Minibinder design against a bacterial DUF721 domain-containing protein

The target was a bacterial DUF721 domain-containing protein, or possibly a single domain of it.

Target sequence: MKRTDPKSVNQIIDEYLSHEGLTTTVDEQRAAYLWPEVVGHVINRYTTRRYVDKGVLHVYISSAPLKQELSFCRERLTADINAAIGRPVLTGIVIH

Starting binder sequence: HHEGEEESKERIRRRIIRAALRMFIVFDELVELQSQPNPDREIIRRLERRLERLERAFRRLAAQ

All structures and outcomes here came from computational predictions assessed at the binding interface, and none was measured.

The first trial made the mutation L30I in the starting design, which served as the initial template. Judged against it, the variant showed essentially no change in predicted binding. Position 30, on the binder's first helix, made no steady contact with the target as either leucine or isoleucine, and the mutation was not kept.

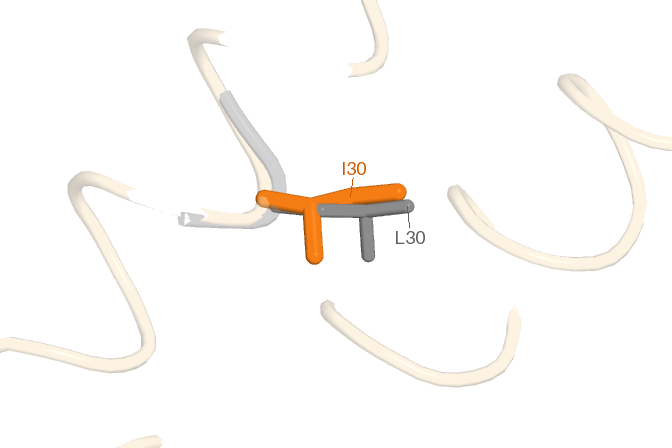
L30I, with no target residue near enough to draw, in the close-up colours of gray for the old side chain, orange for the new and blue for the target. Throughout, dashed lines are the polar contacts of just the one model drawn; the text goes by what most predictions agree on, which may be fewer bonds.

In trial 2, the modelled interaction made by the I17L variant lost a great deal of strength against the template. Ile17, on the first helix, had packed against the target's Leu22, Thr25 and Val26, whereas the variant could not be placed on the target with confidence. Leucine is just as large and hydrophobic but branches one carbon farther from the backbone, so this patch probably depended on shape. Ile17 stayed.

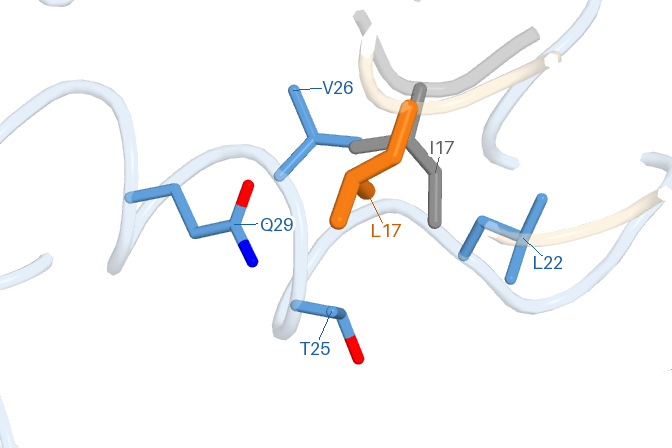
I17L beside the target's Leu22, Thr25, Val26 and Gln29.

For the M23S variant in trial 3, the interface was predicted to bind better. Met23, on the first helix, had rested on the target's Ile13, while the much smaller serine only grazed Ile13 and Asn10. New contacts appeared elsewhere: the binder's Phe24 reached the target's Asp14, and on the binder's second helix Glu55 and Phe58 met the target's Val9 and Ile13, respectively. Removing the long methionine may have let both helices settle closer. This variant became the template.

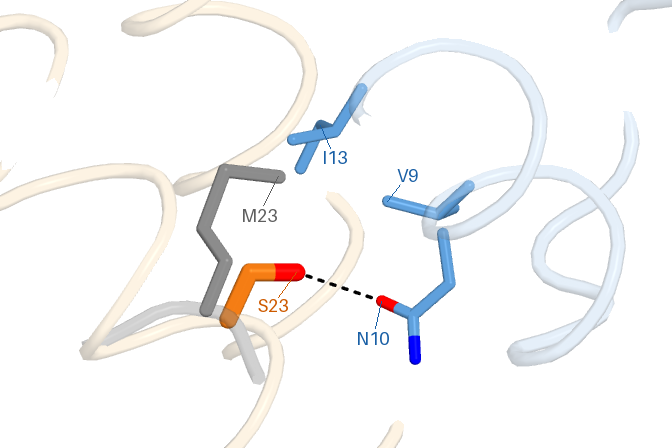
M23S with the target's Val9, Asn10 and Ile13.

With F24L in place in trial 4, the binder was predicted to underperform the template. The ring of Phe24 had spread across the target's Asn10, Ile13, Asp14, Leu17, Val26 and Arg30, and leucine retained only Asn10. It seemingly gave up that broad coverage without offering another kind of interaction in return, and it was dropped.

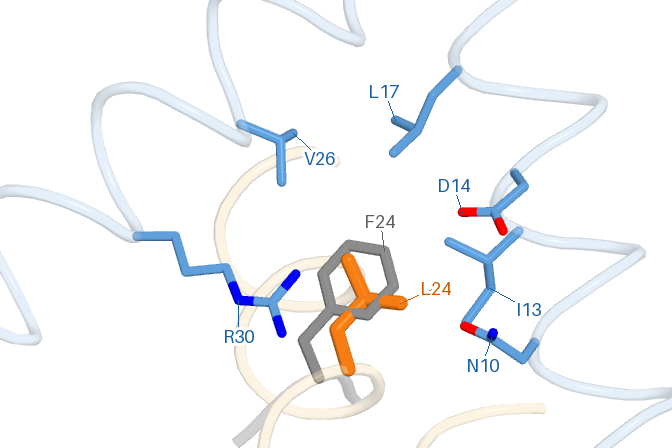
F24L among the target's Asn10, Ile13, Asp14, Leu17, Val26 and Arg30.

Trial 5 combined R13L+I17M+A20S+I25V, which greatly diminished predicted binding relative to the template. All four positions on the first helix had touched the target: Arg13 lay on its Leu22, Ile17 on Leu22 and Val26, Ala20 on Leu17 and Val26, and Ile25 on Tyr33. The variant had no reliable bound arrangement to compare. Losing Ile17 was a plausible cause given trial 2, as was putting a serine hydroxyl against hydrophobic residues, but neither could be singled out. The set was discarded.

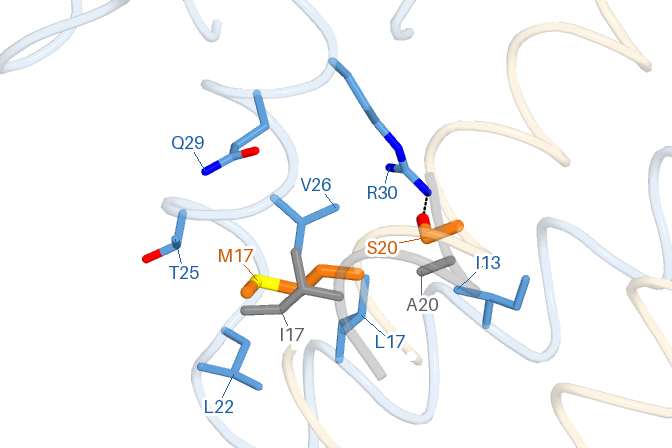
The I17M and A20S mutations near the target's Leu17, Leu22, Thr25 and Val26.

In trial 6, the computed interaction of the A62V variant was weaker than the template's. Position 62, near the end of the second helix, packed on the target's Tyr16 with either side chain, and the binder's Arg59 gained packing on the target's Ile12. These contacts did not explain the loss. Alanine was retained.

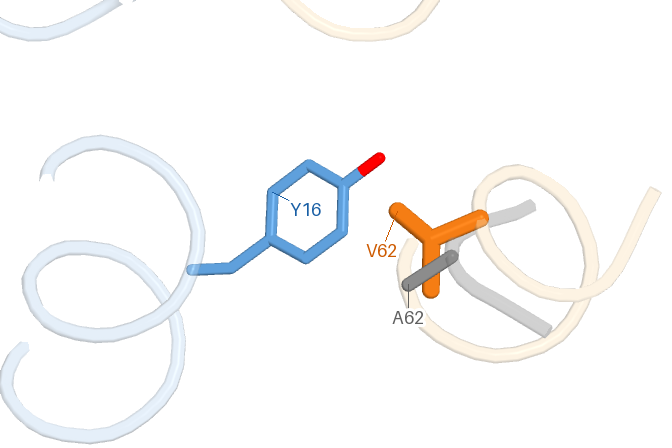
A62V next to the target's Tyr16.

For V31M in trial 7, the modelled interface bound about as well as before. Val31, on the first helix, had made no lasting contact, and the longer methionine reached the target's Pro6. This touch outside the main helical site apparently added little, so the template was unchanged.

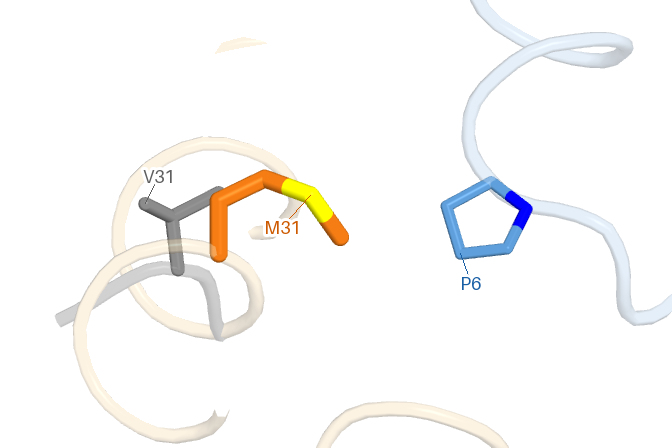
V31M and the target's Pro6.

With I16R+I17M+F27Y+E55Q in trial 8, the binder fell far short of the template in the prediction. Ile16 had packed on the target's Tyr16, Ile17 on its Leu22 and Val26, Phe27 on its Pro6 and Asn10, and Glu55 on its Val9. No trustworthy complex emerged for the variant. It shared I17M with trial 5 and also put a charge on a hydrophobic contact at position 16, though the mutations' separate effects remained unknown. None was carried forward.

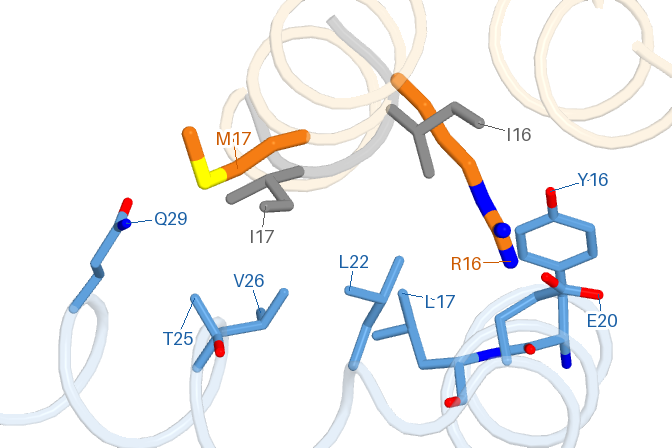
The I17M and I16R mutations, overlaid on the template's pose, near the target's Tyr16, Leu17, Leu22 and Val26.

Judged against the template, R59L in trial 9 reduced predicted binding. Arginine and leucine at this second-helix position both only brushed the target's Ile12. The more hydrophobic side chain thus gained no real packing, but the contacts gave no clear reason for the decline. The mutation was not adopted.

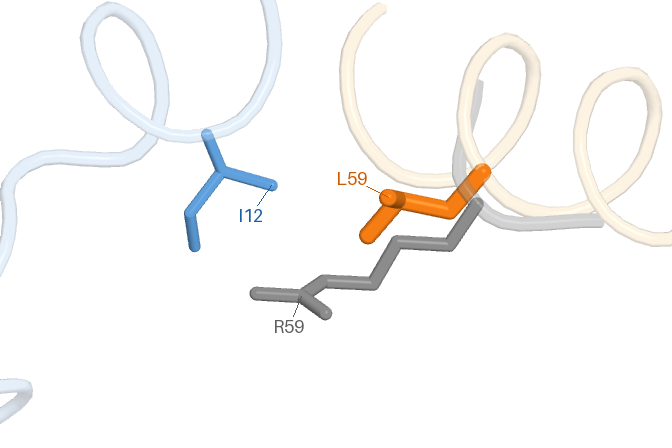
R59L close to the target's Ile12.

In trial 10, the interaction of the A20V+S23N+L51H+E55Q variant was predicted to lose strength. Val20 packed on the target's Ile13 and Leu17, where alanine had met Leu17 and Val26. Asn23 hydrogen-bonded to the target's Asn10 and packed on Ile13, His51 lost the contact leucine had made with Pro6, and Gln55 stayed on Val9. Elsewhere, the binder's Phe24 came away from the target's Asp14 and Leu17, and Phe27 from Asn10. The extra bulk at positions 20 and 23 may have displaced these neighbours, outweighing the new hydrogen bond. The template stood.

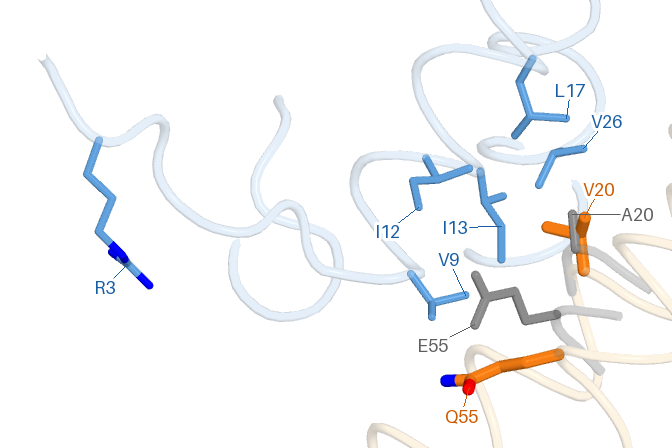
The A20V and E55Q mutations with the target's Val9, Ile13, Leu17 and Val26.

For L21V+F24K+I25A+R59L in trial 11, the interface was computed to bind better. Val21 kept leucine's contacts with the target's Gln29 and Arg30 and added Val26 and Tyr33, while the smaller Ala25 still touched Tyr33. Lys24 gave up most of the phenylalanine's packing but formed a salt bridge with the target's Asp14 and a hydrogen bond to Asn10. It also lay against Arg30, despite their like charges. Unlike leucine in trial 4, lysine could engage the polar side of this site, which may have made up for the missing ring. Leu59 still only skimmed Ile12 and had been unfavorable alone, so the gain probably arose among the other mutations. All four passed into the new template.

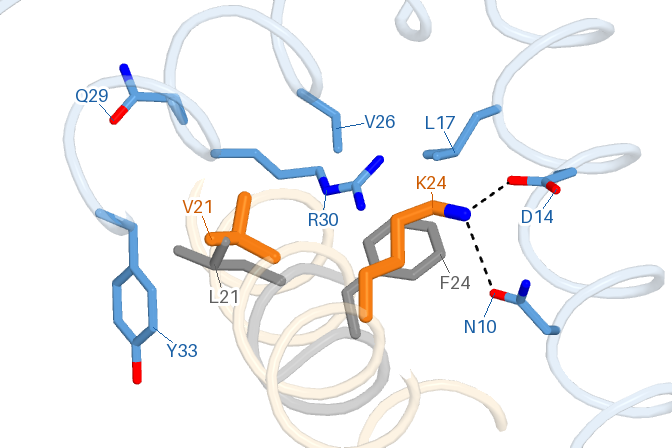
The F24K and L21V mutations facing the target's Asn10, Asp14, Val26, Gln29, Arg30 and Tyr33.

With R22L in trial 12, the binder was predicted to outperform the template. Arg22, on the first helix, had made only glancing contact with the target's Tyr33, whereas leucine packed against it alongside the binder's Val21 and Ala25. A nonpolar side chain likely suited the aromatic ring better here, and the design improved even though the binder's Phe27 lost contact with the target's Asn10. This variant took over as the template.

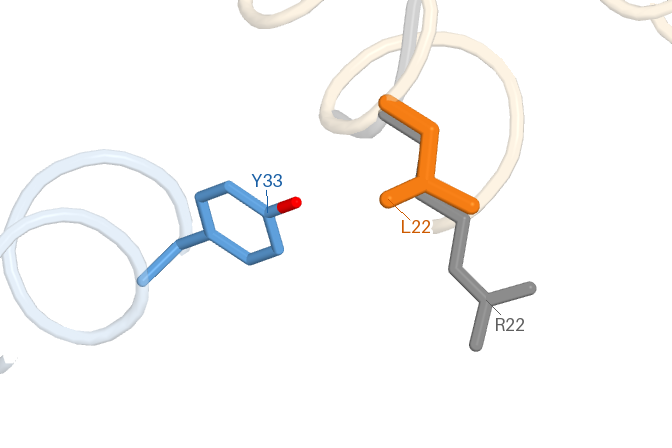
R22L beside the target's Tyr33.

Trial 13 introduced V21T+A25R+F58I+A62W, and predicted binding dropped sharply against the template. Val21 had packed on the target's Val26, Arg30 and Tyr33, Ala25 on Tyr33, Phe58 on Ile13 and Tyr16, and Ala62 on Tyr16. The variant's placement was too uncertain to assign new contacts. It made the patch facing Tyr33 more polar while removing one ring and adding a bulkier one beside Tyr16, and either disturbance could have been responsible. The set was rejected.

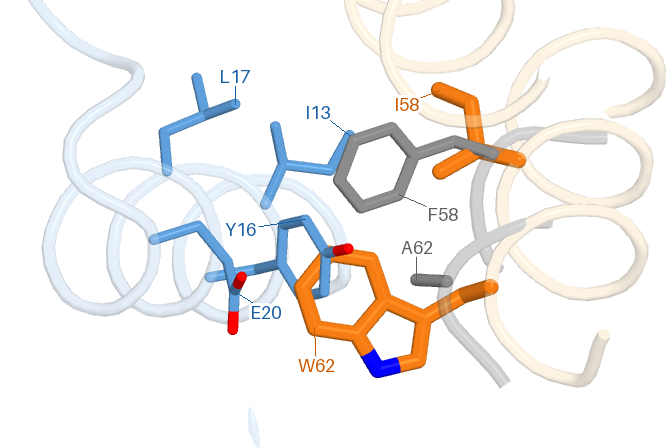
The A62W and F58I mutations, overlaid on the template's pose, near the target's Ile13, Tyr16 and Leu17.

In trial 14, V31M was tried on the updated template, and the modelled interaction kept about the same strength. Neither valine nor methionine held a contact with the target this time, further suggesting that position 31 contributed little. Valine remained.

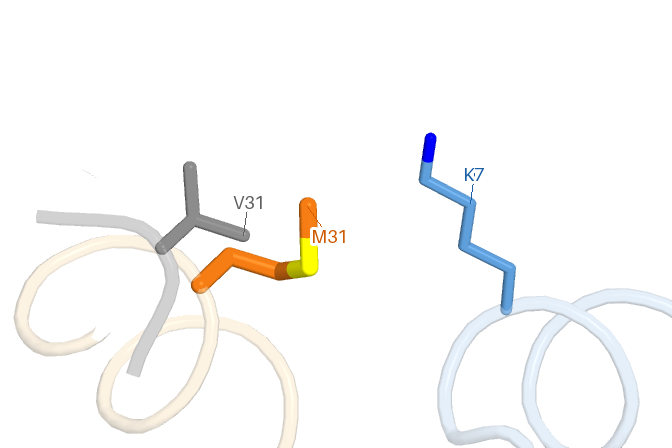
V31M near the target's Lys7.

For A62V, revisited in trial 15, the interface was predicted to bind much as the template did. Valine again packed on the target's Tyr16 as alanine had, and the binder's Phe27 regained the target's Asn10. The penalty seen in trial 6 evidently depended on the surrounding sequence, but valine helped in neither setting and was left out.

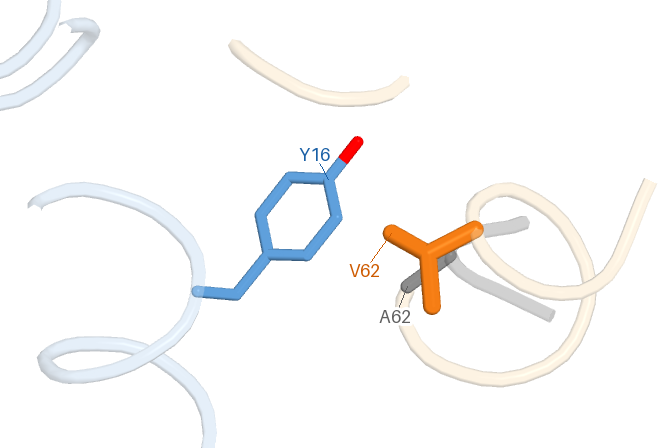
A62V against the target's Tyr16.

With Q36S in trial 16, the binder roughly matched the template in predicted binding. Position 36 lay in the loop between the binder's helices, where neither glutamine nor serine had a steady partner on the target. The mutation was not kept.

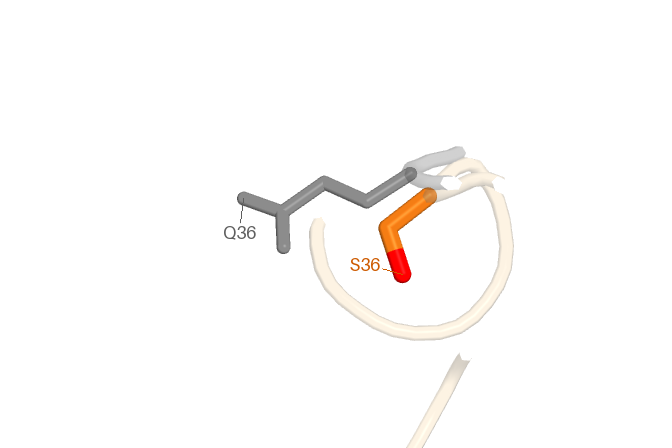
Q36S, with no target residue close enough to be drawn.

The best design overall was the one from trial 12, carrying L21V+R22L+M23S+F24K+I25A+R59L. It had a confidently modelled interface and was predicted to bind far better than the starting design.

Final binder sequence: HHEGEEESKERIRRRIIRAAVLSKAVFDELVELQSQPNPDREIIRRLERRLERLERAFLRLAAQ

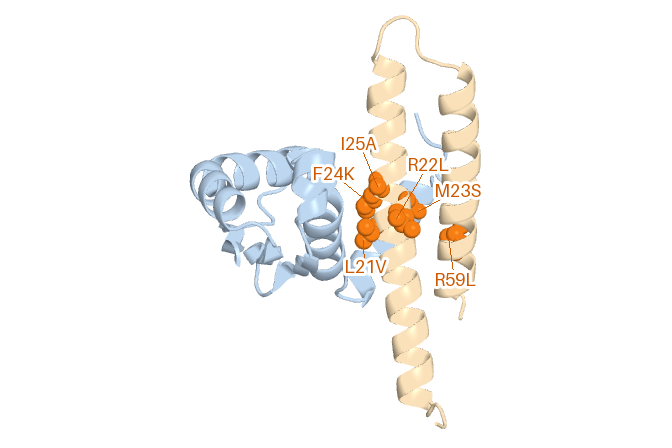
The whole final complex, with the target in pale blue, the binder in pale orange and the side chains that differ from the start as orange spheres.

Taken together, the predictions favored closely fitting nonpolar side chains along the target's helices. The binder's first helix carried most of the interface, with Ile17 on the target's Leu22, Thr25 and Val26, Arg13 also on Leu22, and a small Ala20 on Leu17 and Val26. The binder's Val21, Leu22 and Ala25 covered the target's Tyr33, and its Ile16, Phe58 and Ala62 covered Tyr16, with Glu55 resting on the target's Val9. Charge was accommodated where it had a partner: in the final model, the binder's Lys24 formed a salt bridge with the target's Asp14, and its Asp28 with Arg30. The gains traced to single mutations were a small serine at binder position 23 and leucine at 22, while support for Val21, Lys24 and Ala25 came only as a group.

The predictions argued most strongly against replacing Ile17, even with leucine. They also disfavored leucine at 24, leucine at 59 as a lone change, and combinations that put polar or bulky residues on the hydrophobic contacts. Valine at 62 brought no benefit, and the changes tried at positions 30, 31 and 36 made little difference.